The target is a calcium-binding protein from Chromatium okenii, and the sequence used here may be a single domain of it. The binding site lies at its C-terminal end, where two short strands and their neighboring loops lead into a tail.

Target sequence: MTGGEGNDTYIVDNIGDKVTDVTTGTKGGTDLVSSSINYVLGAKIENLTLTGDKDLTGTGNDEKNVINGNAGSNKLNGGKGNDTINGGEGDDTIDGGSGVDKLTGGDGSDVYVVSNNEDIITETAVEMR

Starting design, a 63-residue minibinder: ETTIYATRLQAEKIIENILEQYRKEGKVSYFIEYKGYSLNVYIFIIDKNGRLKYLPIEAIFND

In silico complex, binder last:
């Protein structure tokens, strides 16, 4: 039983699995899809986390989403809304989509596709030793 | 490496924000190479511990 806010976690690990019958619990609740396969968030789900080390694609919906990549090279797309996207390890391609997005590639060589000049990119400089 | 696909205005704003972030962490020097449809920024940072860090950015313009 989740801790009172109606925050649900949905595990997706088969091709064809869809989280489509989400009934929003309370307003302000936060739902998460944890997927070991390519996944596109359905409506009313806020968070997507890719798992494992495969090169996966993750796509948000029209709401404010948090998208976390896995250890592989990911292609991440926020969609509409003001999204937060973290690539993690691997060489990721991050497209915030429309809206004001916060984009972090993480480790590896990352590519950012920007459509709003208010998007924020956080990068880590490499120590030269 | 970091690659940014953006309009010229977006890329310049993003690079300015990145430089501002690193100026809060240490001493920053950089230079910019303009190539018509793109620019390269080579950022060098000496952080508070005296460590030298490097961040090359390529921005490819889509306007």
């Amino acid at each position: 039983m989740t801790g009172g806010e109606g925050n649900d976690t949905y595990i997706v690990d088969n091709i064809g699995d869809k989280v489509t019958d989400v009934t929003t619990g309370t307003k302000g609740g936060t739902d998460l899809v944890s997927s070991s396969i390519n996944y596109v968030l359905g409506a009313k789900i806020e968070n997507l986390t890719l798992t494992g080390d495969k090169d996966l694609t993750g796509t948000g919906n029209d709401e404010k989403n948090v998208i976390n990549g896995n250890a592989g090279s990911n292609k991440l797309n926020g969609g509409k809304g003001n999204d937060t996207i973290n690539g993690g390890e691997g060489d990721d391609t991050i497209d915030g989509g429309s809206g004001v997005d916060k984009l972090t590639g993480g480790d590896g060589s990352d590519v950012y596709v920007v459509s709003n000049n208010e998007d924020i990119i956080t990068e880590t400089a490499v120590e030269m030793r | 490496e970091t690659t940014i696909y953006a309009t010229r205005l977006q890329a310049e704003k993003i690079i300015e924000n990145i430089l501002e972030q690193y100026r809060k962490e240490g001493k920053v020097s950089y230079f910019i190479e303009y190539k018509g449809y793109s620019l390269n920024v080579y950022i060098f940072i000496i952080d508070k511990n005296g460590r030298l860090k490097y961040l090359p950015i390529e921005a490819i313009f889509n306007d």

All structures and binding effects here were predicted rather than measured, so they may be mistaken.

Residues numbered 109 and above belong to the target. In the starting model, the binder's first strand paired with the target backbone from Asp110 to Val114. Its helix lay across Val114, Asn117 and Ile121, and its fourth strand followed the tail as far as Met128. Each step was made on the best design so far, called the reference, and compared with it.

## Step 1: Y54F

The swap Y54F, in the fourth strand, left predicted binding about the same. Like tyrosine, phenylalanine made a backbone hydrogen bond with target Val126 and rested against Met128, so the hydroxyl appeared dispensable. The starting design remained the reference.

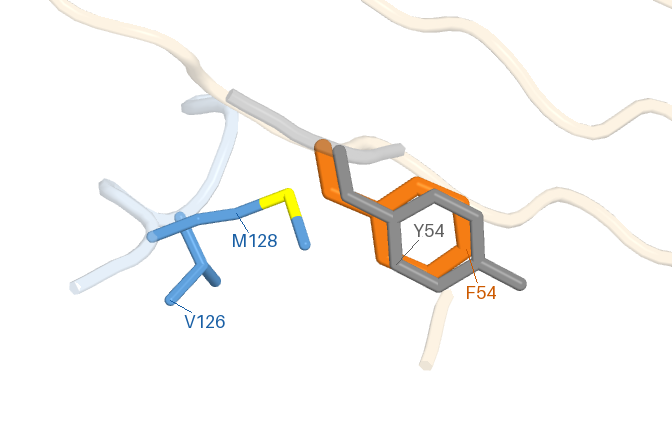
Y54F beside target Val126 and Met128, with the old side chain in gray, the new one in orange and target residues in blue. Each close-up shows one of several predicted models, with close polar atoms joined by dashes; a bond that most other predictions lack is treated as absent in the text.

## Step 2: E1S and R51D

Together, E1S and R51D made no clear difference to the prediction and were not kept. At the binder's N-terminus, Ser1 retained the backbone bond with target Asp110 and added hydrogen bonds to Ser109. In the fourth strand, Asp51 replaced a salt bridge to target Glu127 with two negative charges close together. A gain and a loss may have canceled, or both may have been minor.

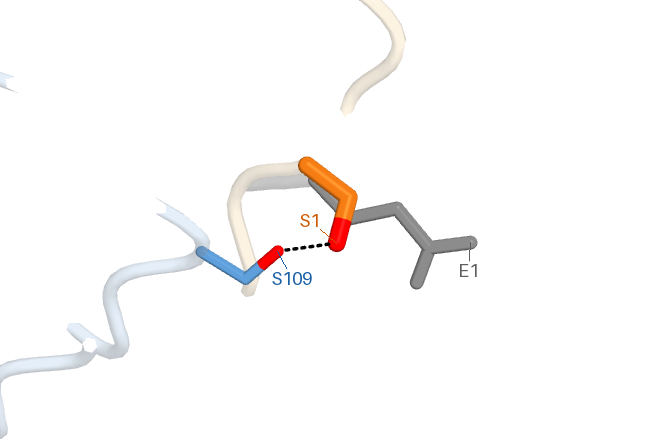
E1S next to target Ser109.

## Step 3: F44Y

F44Y, in the third strand, came out level with the reference. Either ring leaned on target Met128, and the added hydroxyl found no hydrogen-bond partner on the target. The binder kept Phe44.

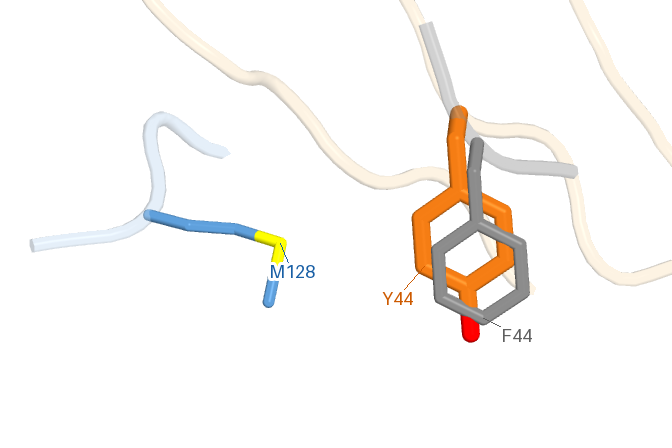
F44Y with target Met128.

## Step 4: I14T

The calculation strongly disfavored the helix swap I14T. Binder Ile14 had nestled against target Val114 and Ile121, whereas the threonine variant could not be placed reliably on the target. The smaller, more polar side chain probably covered this hydrophobic patch poorly, and it was dropped.

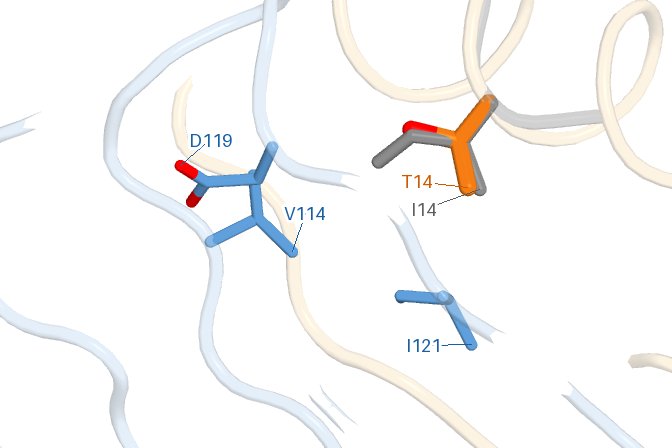
I14T overlaid on the reference pose, with target Val114, Asp119 and Ile121.

## Step 5: E1Q and L55M

The pair E1Q and L55M was predicted to improve binding, and both entered the reference. Binder Gln1 kept its backbone bond with target Asp110 and gained one to Ser109. In the fourth strand, Met55 touched target Glu123 and Ala125, as leucine had. Binder Tyr22 settled against Glu123 but lost its hydrogen bond to the Ala125 backbone. Removing a negative charge near an acidic site may have helped, as may methionine's flexibility, but neither swap was tested alone.

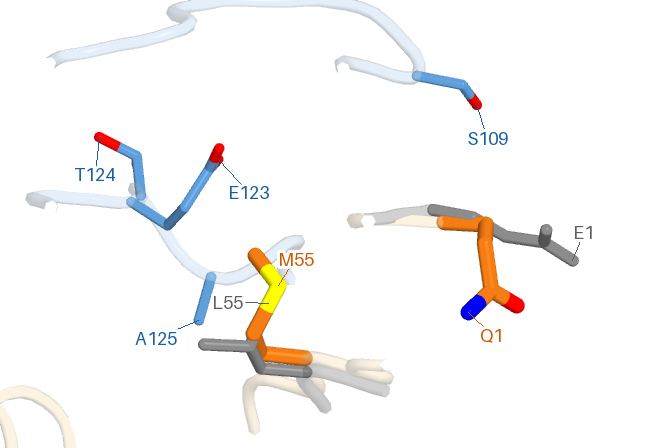
L55M and E1Q with target Ser109, Glu123, Thr124 and Ala125.

## Step 6: Q10V

With Q10V in the helix, the design came out far ahead in the prediction and became the reference. Gln10 had reached target Val114, Asn116 and Asn117 and hydrogen-bonded to the Ser115 backbone. Valine kept only the contacts with Val114 and Asn117. Elsewhere, binder Ile14 gained contact with target Asp119, while Thr2 lost its hydrogen bond to Glu123 and Tyr22 its packing there. A compact, branched side chain plausibly seated the helix better, outweighing the lost bonds.

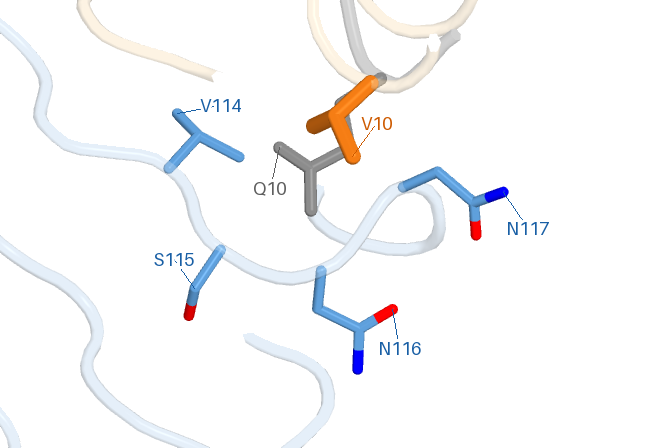
Q10V among target Val114, Ser115, Asn116 and Asn117.

## Step 7: I46L and K53L

Combining I46L with K53L had little predicted effect, and neither was retained. Binder position 46, in the third strand, had no consistent contact with the target in either form. In the fourth strand, Leu53 lay along target Ala125, Val126 and Glu127 just as lysine had, suggesting that the positive charge contributed little.

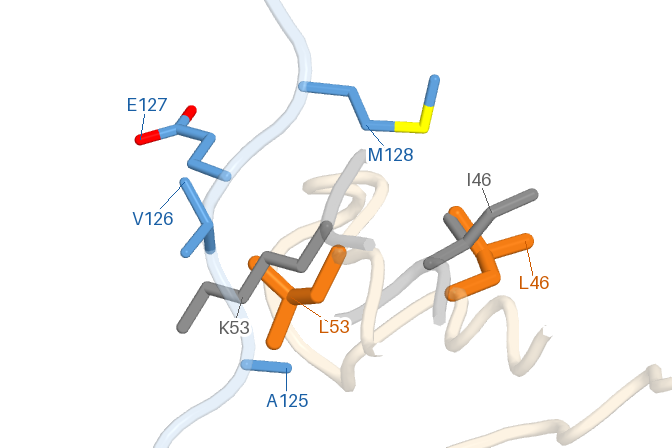
K53L and I46L with the target stretch from Ala125 to Met128.

## Step 8: A6L

A6L, in the first strand, was predicted to impair binding and was set aside. Alanine had fitted against target Val114, which the larger leucine only grazed. Binder Ile4 gained contact with Val114, but Val10 lost it, Ile14 parted from target Ile121, and Thr2 from Glu123. The extra bulk seemed to unsettle the surrounding fit.

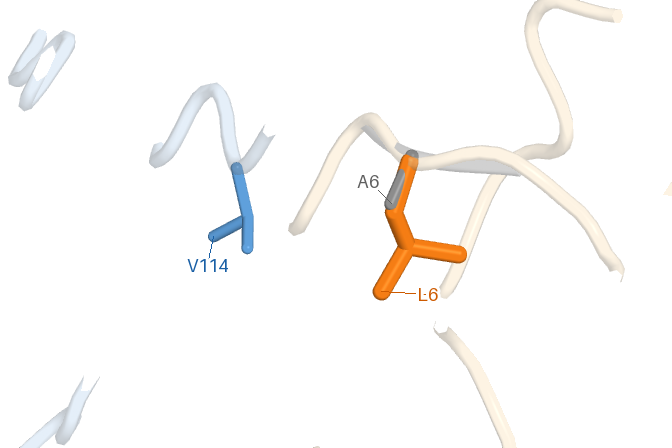
A6L beside target Val114.

## Step 9: I4S

The first-strand swap I4S fell far behind in the prediction. In the reference, binder Ile4 sat against target Ile121; with serine, no dependable bound arrangement emerged. Although serine can make the same backbone bonds, it offers little hydrophobic surface, which this position probably needed. Ile4 stayed.

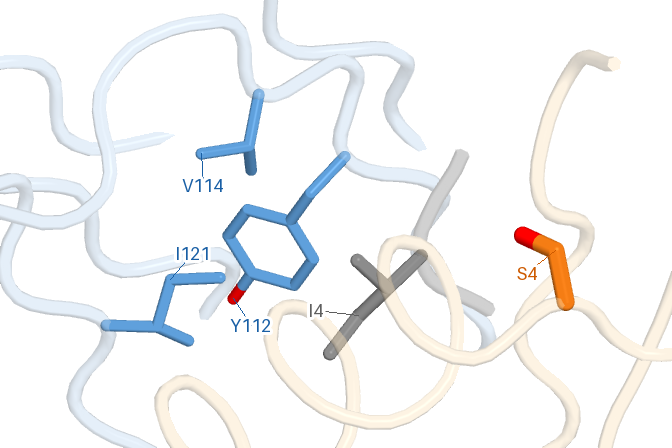
I4S overlaid on the reference pose, with target Tyr112, Val114 and Ile121.

## Step 10: Y22W and L52F

Y22W and L52F were jointly disfavored by the calculation, leaving the reference unchanged. In the helix, Trp22 still touched target Ala125 but lacked tyrosine's hydrogen bond to the Glu123 backbone. In the fourth strand, Phe52 preserved both backbone pairing and packing with target Met128. Binder Phe44 lost contact with Met128 and Lys53 with Val126, although Thr2 regained its hydrogen bond to Glu123. Either larger side chain could have been responsible.

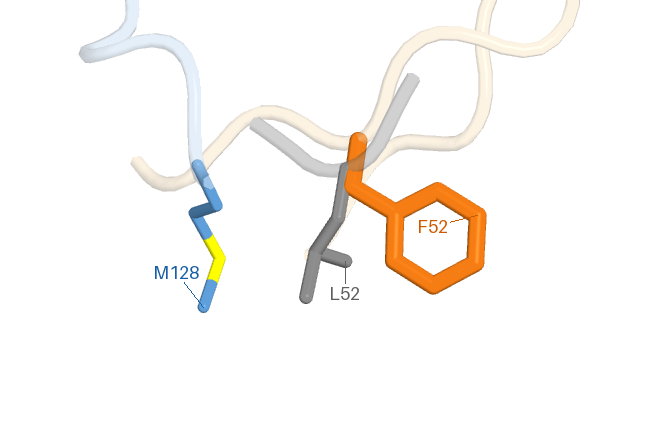
L52F next to target Met128.

## Step 11: K13Y and Y54S

The prediction hardly moved with K13Y and Y54S, and neither was carried forward. Tyr13, in the helix, took over lysine's contact with target Asn117. Binder Ser54 maintained the backbone bond with target Val126 and still touched Met128, hinting that an aromatic ring was unnecessary there.

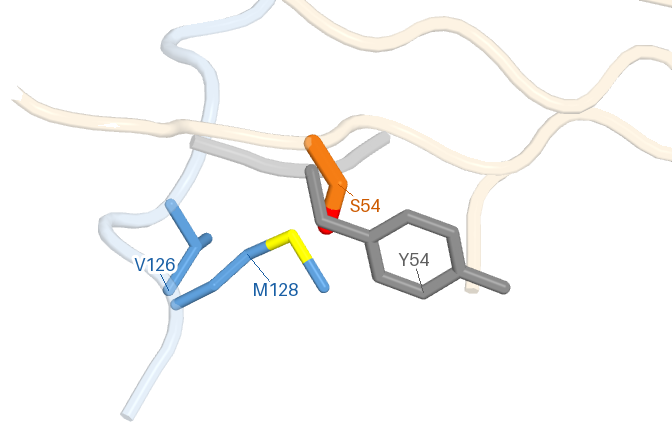
Y54S with target Val126 and Met128.

## Step 12: Y22K and A59V

Y22K and A59V were jointly favored by the calculation, giving a new reference. Binder Lys22 kept the hydrogen bond to the target's Glu123 backbone while giving up contact with Ala125, and Ala6 eased away from Val114. Position 59, in the fourth strand, made no lasting target contact before or after. Lysine's flexible, positively charged side chain may suit this acidic stretch, and valine may support the binder's strand. The contacts did not settle which mattered.

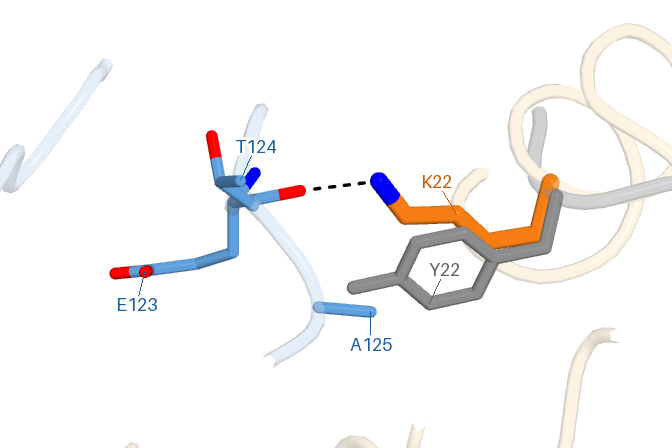
Y22K near target Glu123, Thr124 and Ala125.

## Step 13: N40D and K53L

N40D with K53L roughly tied the new reference in the prediction, and both were left out. Neither asparagine nor aspartate at position 40, in the binder's third strand, engaged the target consistently. Leu53 again reproduced lysine's contacts from target Ala125 to Glu127.

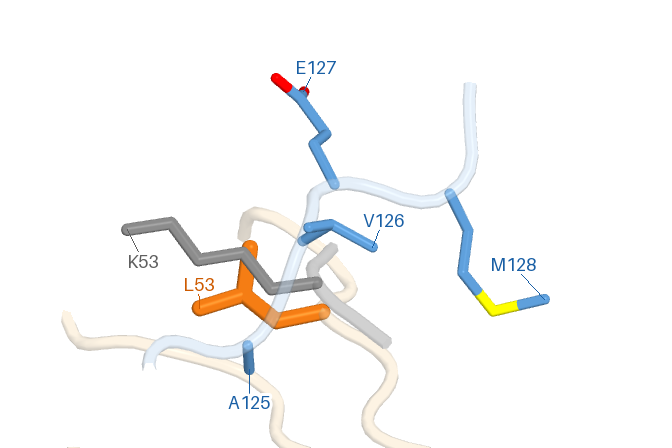
K53L alongside target Ala125, Val126, Glu127 and Met128.

## Step 14: Y54S

On its own, Y54S was neutral in the calculation and was not adopted. The backbone bond with target Val126 and the contact with Met128 both survived. Since tyrosine, phenylalanine and serine fared alike, binder position 54 probably contributed mainly through its backbone.

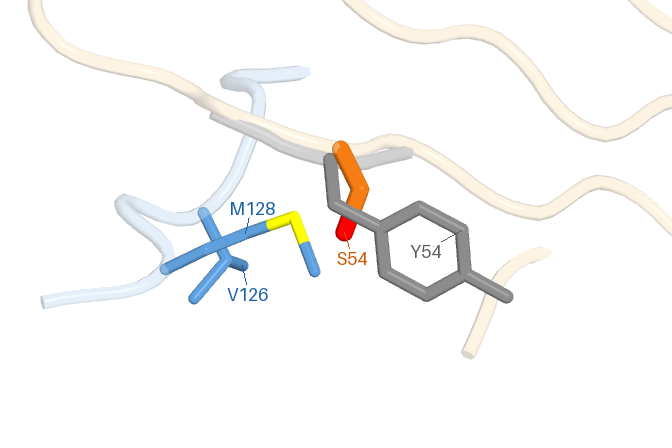
Y54S beside target Val126 and Met128.

## Step 15: K53L

K53L alone neither improved nor impaired predicted binding, so the binder kept Lys53. Both side chains ran along target Ala125, Val126 and Glu127. Lysine has a long hydrocarbon stem beneath its charged tip, and leucine apparently supplied an equivalent surface.

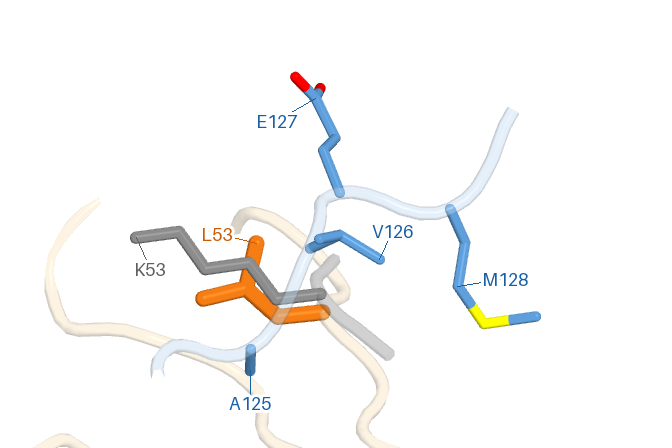
K53L and target residues Ala125 through Met128.

## Step 16: V10T

The helix swap V10T gave about the same prediction as the reference, which kept Val10. Threonine has nearly valine's shape and made the same contacts with target Val114 and Asn117. Its hydroxyl was tolerated, suggesting that the large gain in step 6 owed more to size and shape than to hydrophobicity.

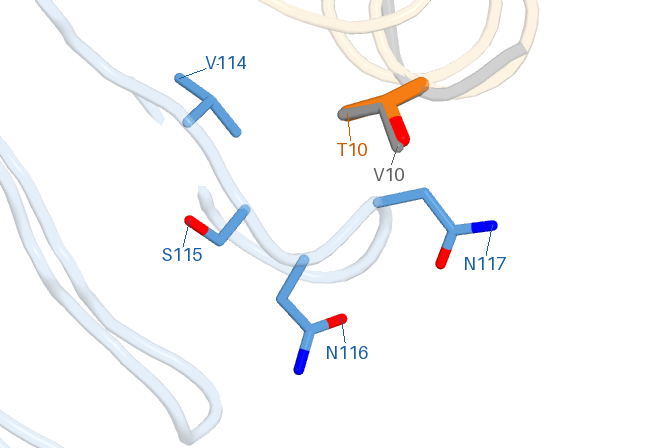
V10T among target Val114, Ser115, Asn116 and Asn117.

## Step 17: A6L

Repeated on the current reference, A6L came out far behind in the prediction and was discarded. Alanine now only brushed target Val114, and leucine did no more. As before, binder Ile4 gained contact with Val114 while Val10 lost it. This time both Ile14 and Ile18 separated from target Ile121. Position 6 apparently had to stay small for the helix to sit closely, even when it made little contact itself.

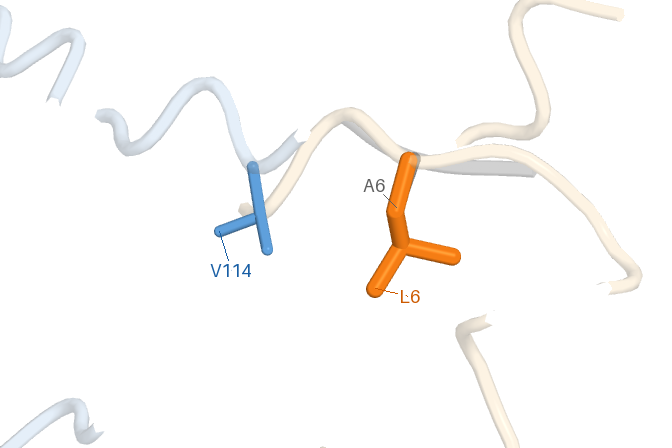
A6L with target Val114.

## Step 18: Y5L and K53V

Y5L together with K53V was predicted to impair binding, and the reference stood. In the first strand, Leu5 still touched target Val111 and Val113 and paired with the backbone of Tyr112 and Val114. Val53 likewise kept lysine's contacts along the tail.

The differences lay elsewhere. Binder Ile4 lost contact with target Tyr112, Ile14 left Ile121, and Gln21 lost its hydrogen bond to Thr122. In exchange, binder Ala6 met Val114, Tyr54 leaned on Val126, and Asn17 bonded to the Asn117 backbone. The binder may have shifted to a poorer fit, though neither swap could be singled out.

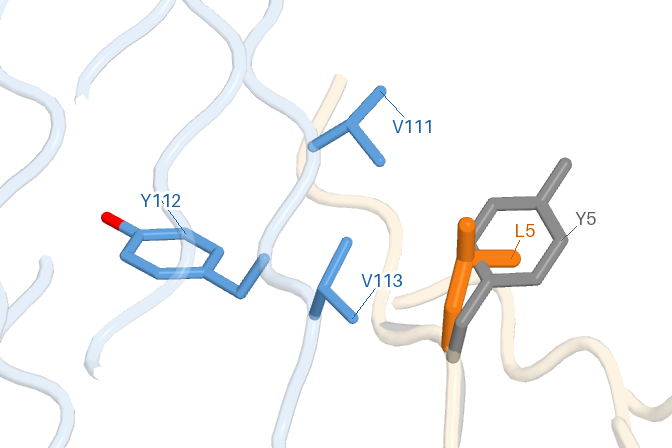
Y5L alongside target Val111, Tyr112 and Val113.

## Step 19: Y5F and I14E

The combination of Y5F and I14E was heavily disfavored by the calculation and was not kept. Binder Phe5 preserved tyrosine's strand contacts. Ile14 had touched target Val114, Asn117, Asp119 and Ile121, but glutamate reached only Val114. Binder Ile4, Ile18 and Gln21 also lost their respective links to target Tyr112, Ile121 and Thr122, while Ala6 and Asn17 made the same gains as in step 18.

A negative charge on a hydrophobic patch beside Asp119 was the likelier cause, in keeping with the result for polar threonine in step 4. A contribution from Y5F could not be excluded.

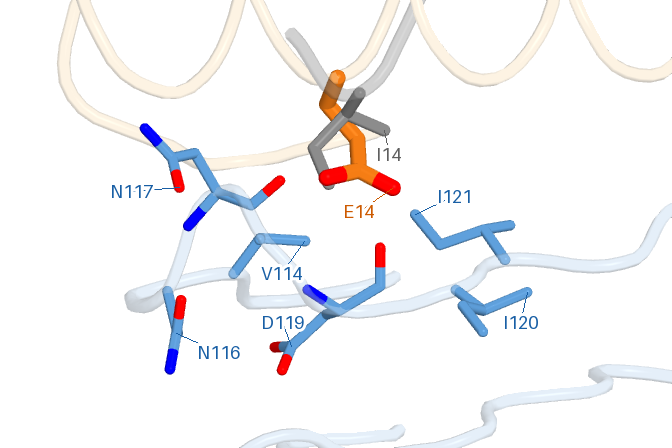
I14E with target residues including Val114, Asn117, Asp119 and Ile121.

## The final design and what the target favors

The best design overall was the reference from step 12, carrying E1Q, Q10V, Y22K, L55M and A59V. It came out far ahead of the start in the prediction, with a confidently modelled interface.

Final sequence: QTTIYATRLVAEKIIENILEQKRKEGKVSYFIEYKGYSLNVYIFIIDKNGRLKYMPIEVIFND

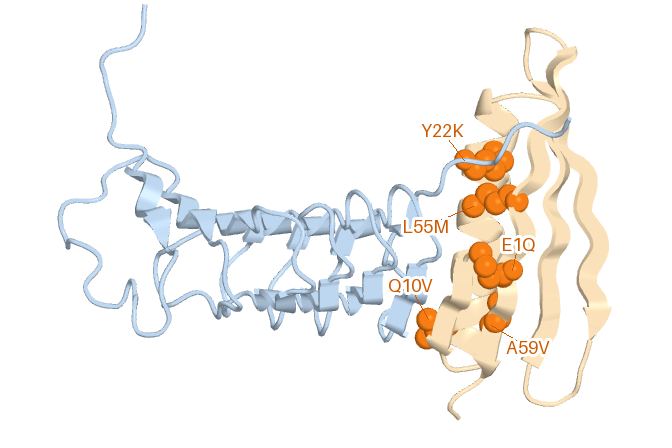
The whole final complex, with the target in pale blue, the binder in pale orange and side chains that differ from the start as orange spheres.

The predictions favored a binder that paired with the target backbone in two places: positions 1, 3 and 5 along Asp110 to Val114, and positions 52 and 54 along Met128 and Val126. Between these, the hydrophobic patch at target Val114 and Ile121 appeared to carry the interface. It was best served by isoleucine at binder positions 4 and 14, supported by Ile18, with a small alanine at 6 and a compact, branched valine or threonine at 10.

Near target Glu123, the favored designs had a hydrogen-bond donor at binder position 22 that reached the target backbone. Lys22 was favored only in company with Val59, and Gln1 with Met55, so their separate contributions remained unknown. Along the tail, the calculation accepted either tested ring at binder position 44, lysine or leucine at 53, and even serine at 54.

The predictions argued most strongly against small polar residues at binder positions 4 and 14, bulk at 6, and probably a negative charge at 14. They also disfavored Y22W with L52F, and Y5L with K53V, pairs that kept most of their own contacts while other binder residues lost theirs.